# Substitutions in a minibinder against a winged helix-turn-helix protein

The target is a winged helix-turn-helix domain-containing protein from Micrococcales.

Target sequence: MPEDTTLHVGRCVLDPVARELTCDGEPVQLSPRELQLAHLLMSHADRVVTRREALEAVWGSAARENVLDVYIRYLRARLGADAIATARGIGYRFLG

Starting binder sequence: NIALRRLIRRMAKYAARVLKDIRKILRKSRPGSKKAMKLVRDRLPALIDELQQMFKEYKEEQQ

Here is the predicted structure of the unmutated complex.
Amino acid sequence: MPEDTTLHVGRCVLDPVARELTCDGEPVQLSPRELQLAHLLMSHADRVVTRREALEAVWGSAARENVLDVYIRYLRARLGADAIATARGIGYRFLG
Amino acid sequence: NIALRRLIRRMAKYAARVLKDIRKILRKSRPGSKKAMKLVRDRLPALIDELQQMFKEYKEEQQ
């Protein structure tokens, strides 16, 4: 049987095949990079995703240092200020 | 071309959101603010990268 790849974290459900995110049952429109970041964070919601890990996974080795922080801010604006926790000096953890 | 029109609409909507955020930063800031200029410098290249990614996905879907 095919494995269900849908991710459920807190209020949020991500279908990575359909590229659709809902939070509290409401659709959330994400850009390609926002979706890639959300997918990464939701895939590892049980731990802090390090800054380096997130930068390499979404933007690759040429990433600017601050791009991650910009996109975390964008995601919080769409999902709620408490949807993503900062682990200061380490990275971020998705809470939903 | 429906797909191309959808792409342009998506790009325009996303860019408008980012530019609105940038204008808000500049309105709240003193002229010449180093902090404001750093925030803008981070957001503009990120916007350009995102638009390029949207176009890349469009090209791949046309194959």

None of these binders has been made or assayed; all structures and effects on binding are predictions.

## Design 1: D21->Y and Q53->Y

With D21->Y and Q53->Y, the binder is predicted to bind more strongly than the starting design. In binder helix 1, D21 has no lasting contact, whereas Y21 rests against target Y74. In helix 2, Y53 keeps the glutamine's packing against target P32 and R33, but hydrogen-bonds to target Q36 instead of R33.

Elsewhere, binder Y14 gains a hydrogen bond to target Y71, binder V18 and R43 meet target Y74 and V70 respectively, and binder E50 loses its packing against target P32. The new rings probably bury more surface, although neither can be credited alone. Both are carried forward.

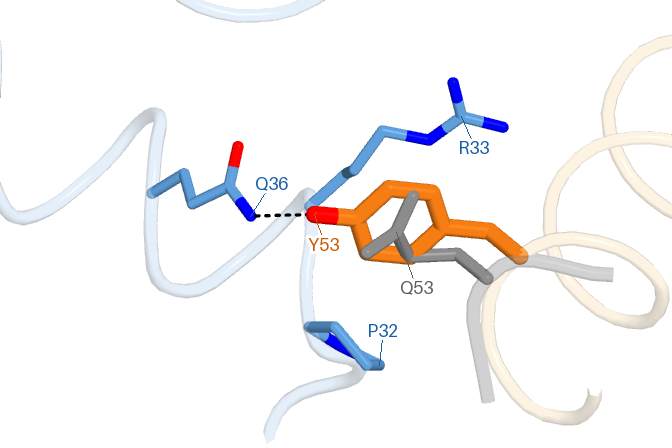
Q53->Y beside target P32, R33 and Q36, with the old side chain gray, the new one orange and target residues blue. Throughout, dashed lines are the polar contacts of just the one model drawn; some don't hold up in repeat predictions, and the text doesn't count them.

## Design 2: R17->Q and Y53->L

Versus the best design so far, the variant with R17->Q and Y53->L is predicted to be a far weaker binder. R17, in helix 1, forms a salt bridge with target E34 and lies against target R78 despite their like charges. The variant cannot be placed reliably, but glutamine lacks the charge for that bridge, and leucine cannot make the hydrogen bond to target Q36. Either loss could matter.

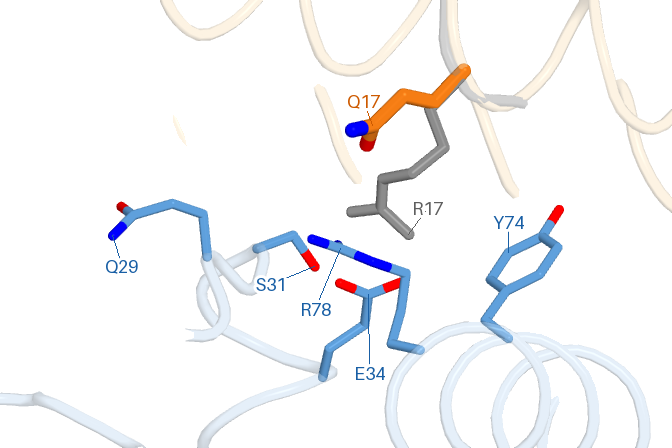
R17->Q overlaid on the earlier pose, near target E34 and R78.

## Design 3: V18->Y

The computed effect of V18->Y is strongly unfavorable for binding. The compact valine in helix 1 sits against target Y74. No dependable complex emerges with tyrosine, whose ring may be too large for this space.

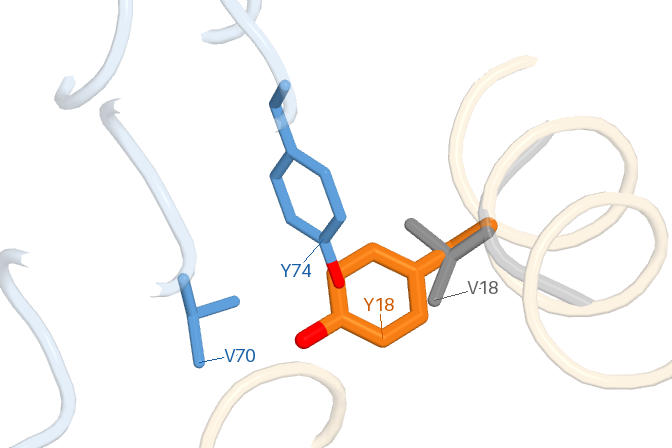
V18->Y overlaid on the earlier pose, near target V70 and Y74.

## Design 4: R10->K and D49->H

With R10->K and D49->H, the modelled hold on the target is much looser than that of the best design so far. R10, in helix 1, lies near the like-charged target R19, while D49, in helix 2, only grazes target R33. Lysine keeps the positive charge, but histidine removes a negative one beside an arginine. The variant's position is uncertain, and these slight earlier contacts do not explain so large a loss.

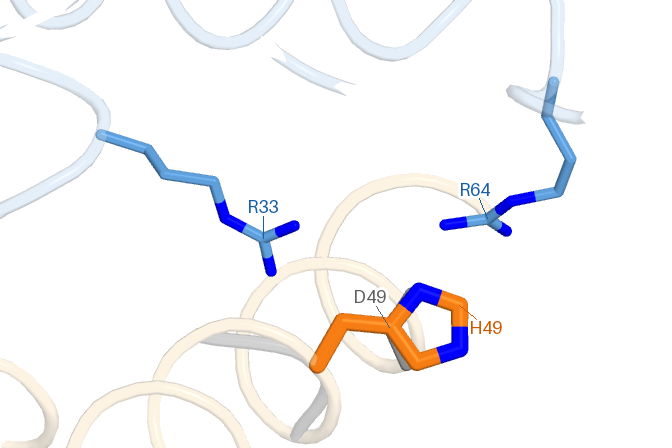
D49->H overlaid on the earlier pose, near target R33 and R64.

## Design 5: Y53->D and K56->E

The binder carrying Y53->D and K56->E is predicted to bind far more weakly than the best design so far. Both positions are in helix 2, where Y53 covers target P32 and R33 and K56 has no regular partner. Removing the ring is a plausible cause, but the substitutions come together and the new contacts cannot be assigned.

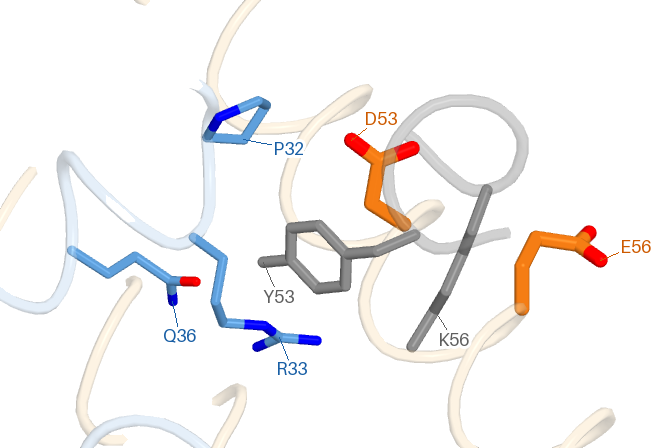
Y53->D and K56->E, with target P32, R33 and Q36.

## Design 6: P45->E

Against the best design so far, the P45->E variant is expected to be much the stronger binder. P45, in helix 2, only brushes target R64, whereas glutamate forms a salt bridge with it. The new charge pair probably drives the gain, even though binder E50 loses a salt bridge to target R33. Replacing proline, which lacks a backbone hydrogen-bond donor, may also steady the helix. E45 is carried forward.

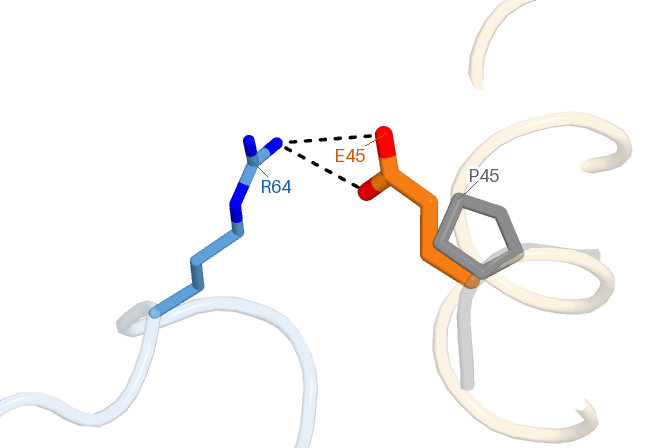
P45->E beside target R64.

## Design 7: E50->I

E50->I has a strongly unfavorable predicted effect on binding. From helix 2, E50 hydrogen-bonds to target S31, Y71 and the backbone of R33, and nestles against all three. Isoleucine yields no trustworthy binding arrangement, probably because its hydrocarbon side chain cannot satisfy these polar groups.

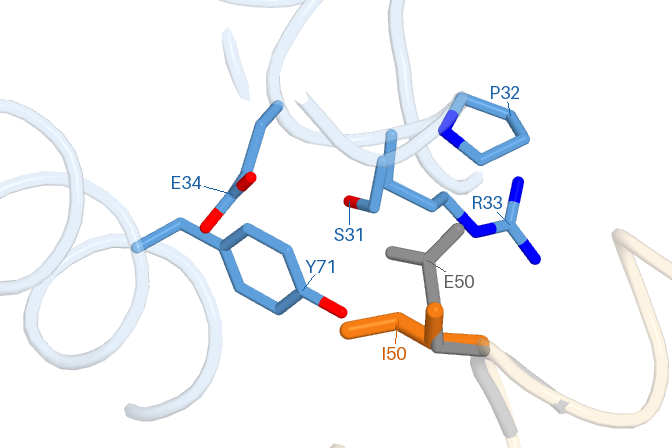
E50->I overlaid on the earlier pose, near target S31, R33 and Y71.

## Design 8: Y14->W and E45->R

Judged against the best design so far, Y14->W with E45->R gives a much looser predicted hold. In helix 1, tryptophan keeps the contact with target S31 and reaches target E34, but lacks the tyrosine's hydrogen bond to target Y71. R45 replaces the salt bridge to target R64 with a meeting of like charges.

Packing also disappears between binder V18 and target Y74, and between binder Y21 and target A77, while binder D49 gains a hydrogen bond to target W59. Either substitution could account for the decline.

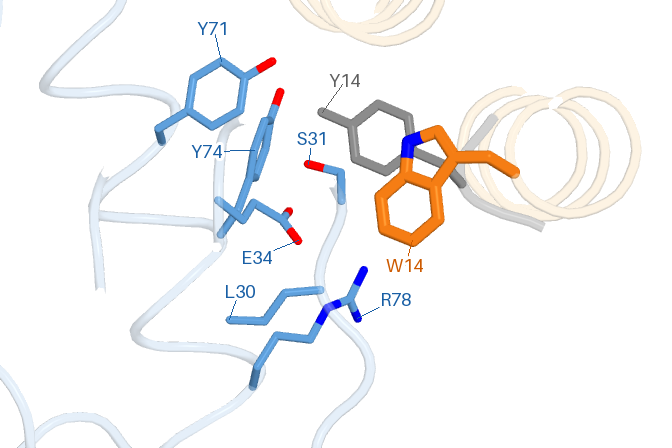
Y14->W, with target residues including S31, E34 and Y71.

## Design 9: V18->A and Y53->G

With V18->A and Y53->G, computed binding is far weaker than for the best design so far. Alanine shortens the side chain that meets target Y74, and glycine removes the one covering target P32 and R33. The variant finds no well-defined position. Lost packing on either helix could be responsible, as could glycine's tendency to destabilize helices.

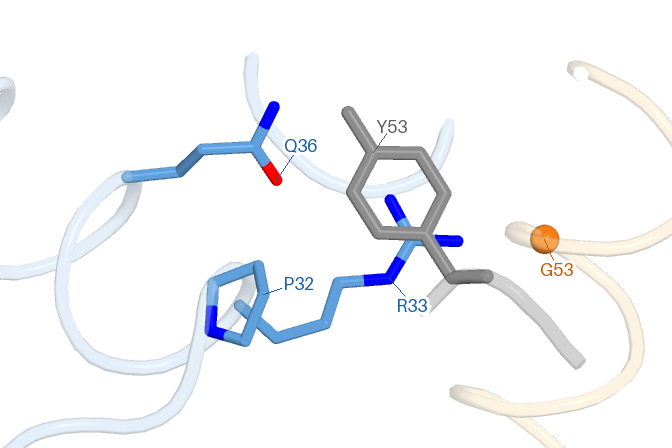
Y53->G, with target P32, R33 and Q36.

## Design 10: D42->S and D49->N

Versus the best design so far, the variant with D42->S and D49->N is predicted to be much the weaker binder. In helix 2, D42 hydrogen-bonds to target N66, and D49 now forms a salt bridge with target R33. The replacements are polar but neutral, and their contacts are unresolved. Losing negative charge opposite an arginine-rich surface may be the cause.

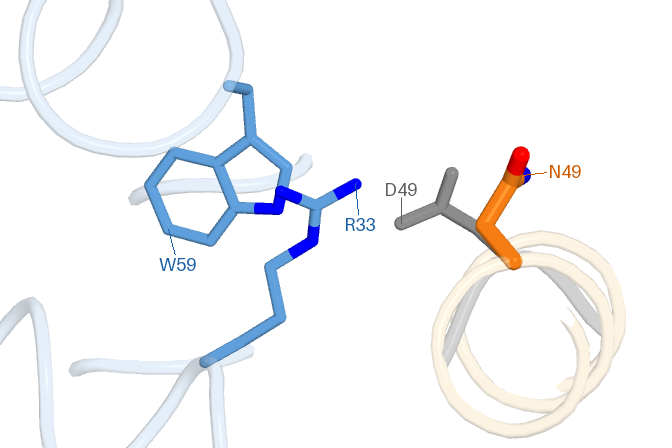
D49->N overlaid on the earlier pose, near target R33 and W59.

## Design 11: R17->V and K38->Y

Together, R17->V and K38->Y are strongly unfavorable for modelled binding. Valine cannot replace the salt bridge from binder R17 to target E34, while K38, in helix 2, scarcely reaches target N66. The variant's geometry is uncertain. As in design 2, losing R17 is a reasonable suspect, but neither design isolates it.

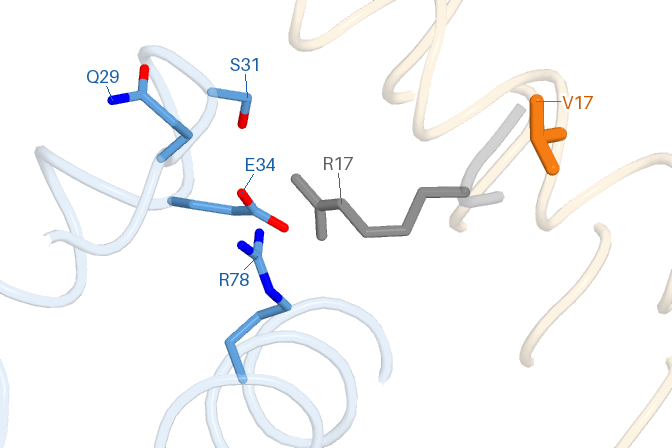
R17->V overlaid on the earlier pose, near target E34 and R78.

## Design 12: E50->S

E50->S leaves the predicted hold far looser than in the best design so far. No reliable complex is obtained. Serine can hydrogen-bond, but it is uncharged and probably too short to link target S31, R33 and Y71. Together with the isoleucine result, this suggests that the site needs glutamate's reach and carboxylate.

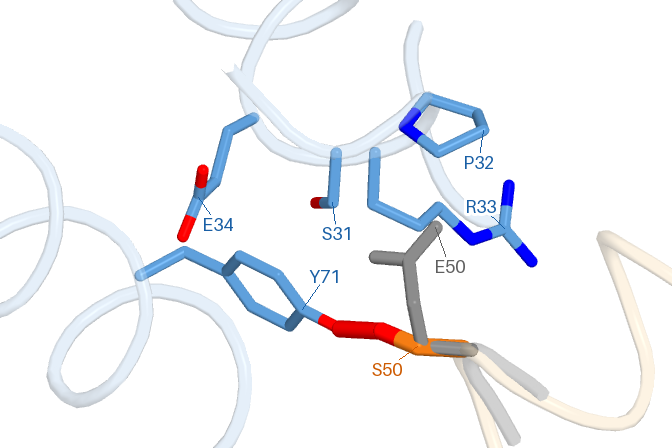
E50->S, with target residues including S31, R33 and Y71.

## Design 13: D49->V

The D49->V binder is expected to bind far more weakly than the best design so far. Valine cannot keep the salt bridge to target R33, and where the variant sits is unclear. This single substitution shows that position 49 matters in itself. A need for negative charge would also fit the histidine and asparagine variants.

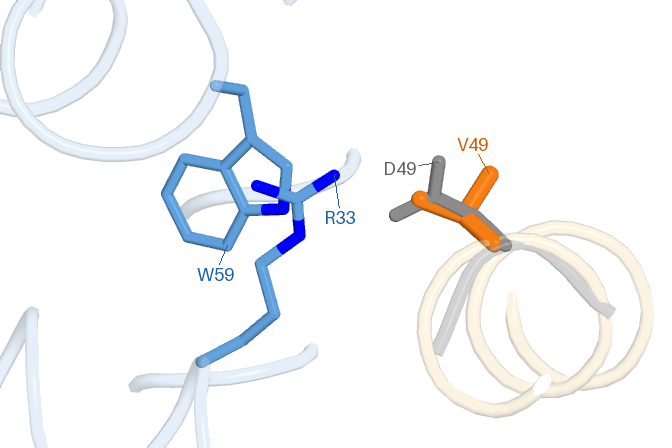
D49->V overlaid on the earlier pose, near target R33 and W59.

## Design 14: R43->M

Compared with the best design so far, the R43->M variant is predicted to be a far stronger binder. R43, in helix 2, touches target Y74 but brings its positive charge close to target R73. Methionine fits against target V70 and Y74, and binder E50 regains its salt bridge to target R33. A flexible, nonpolar side chain probably suits this patch because it packs without charge repulsion. M43 is carried forward.

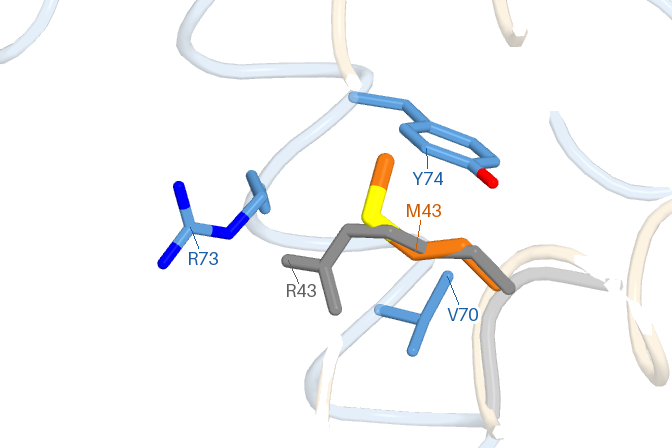
R43->M, with target V70, R73 and Y74.

## Design 15: Y14->S

The predicted effect of Y14->S is strongly unfavorable for binding. Tyrosine lies against target S31 and hydrogen-bonds to target Y71; serine hardly reaches the first and loses the bond to the second. Binder A46 gains packing against target Y71, but binder E50 loses its bridge to target R33, and binder E57 its contact with target P32. Since tryptophan also loses the hydrogen bond, tyrosine's placement of a hydroxyl seems important.

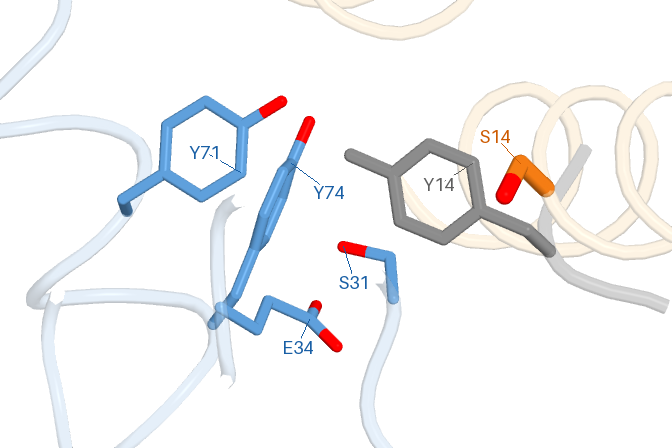
Y14->S, with target S31, E34, Y71 and Y74.

## Design 16: E57->L

With E57->L, the modelled hold is about as firm as in the best design so far. Leucine, in helix 2, keeps the packing against target P32 but gives up a salt bridge to target R19. Binder Y53 gains packing against target Q36, while binder E50 loses its bridge to target R33. These two bridges may contribute little, or the packing may compensate. E57 is retained.

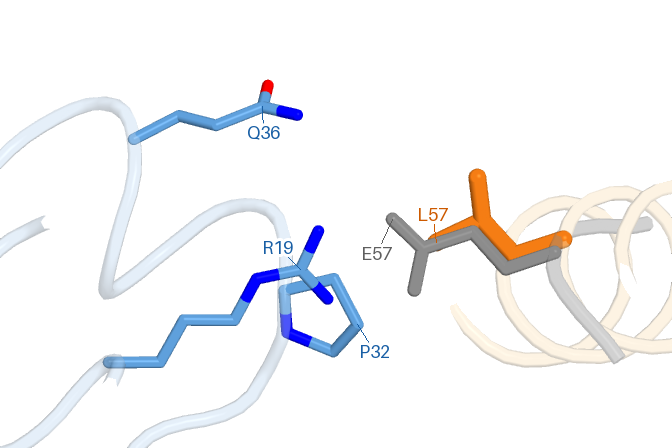
E57->L, with target R19, P32 and Q36.

## Design 17: L39->E

With L39->E, the binder is predicted to bind far more weakly than the best design so far. L39, in helix 2, only skims target V70 and R73, whereas glutamate forms a salt bridge with that arginine. The contacts therefore do not explain the result. Leucine may support the binder's own fold, or a charge may be costly beside the nonpolar target V70. L39 stays.

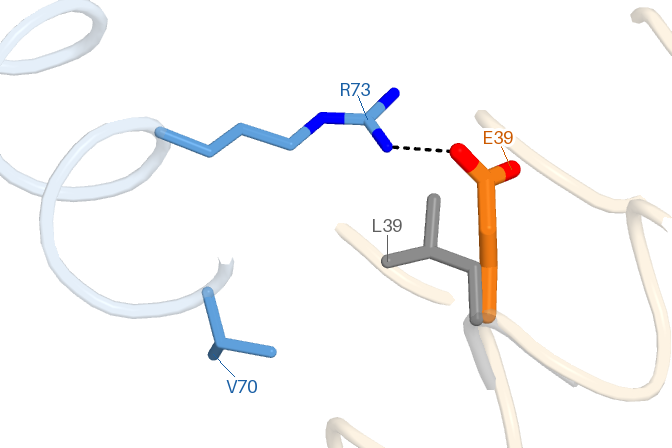
L39->E, with target V70 and R73.

## What the target wants from a binder

The best design overall is design 14, which carries D21->Y, R43->M, P45->E and Q53->Y. Its interface is modelled with confidence, and its predicted binding is far stronger than the starting design's.

Final binder sequence: NIALRRLIRRMAKYAARVLKYIRKILRKSRPGSKKAMKLVRDMLEALIDELQYMFKEYKEEQQ

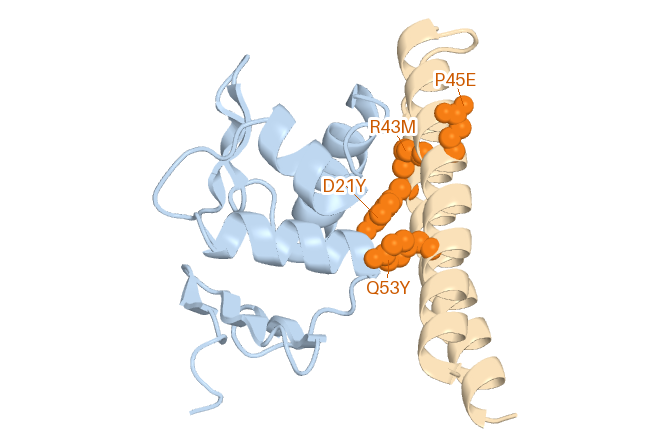
The final complex, with the target pale blue, the binder pale orange and side chains that differ from the start as orange spheres.

The predictions favor precisely placed acidic side chains on binder helix 2: E50 for the polar site formed by target S31, R33 and Y71, D49 for target R33, and E45 for target R64. Around target Y74, they favor uncharged packing from a compact V18, a flexible M43 and probably the Y21 ring. Binder Y14 supplies both packing and a hydrogen bond. Binder Y53 over target P32 and R33, and binder R17 opposite target E34, also appear useful, though neither is changed alone. Binder M54 and E57 add packing against target P32, and position 57 tolerates leucine.

The predictions disfavor shortening or neutralizing E50, removing the charge at 49, a bulky ring at 18, a small side chain at 14, and positive charge facing target R73 or, probably, R64. They also disfavor glutamate at 39, where even a new salt bridge accompanies weaker predicted binding.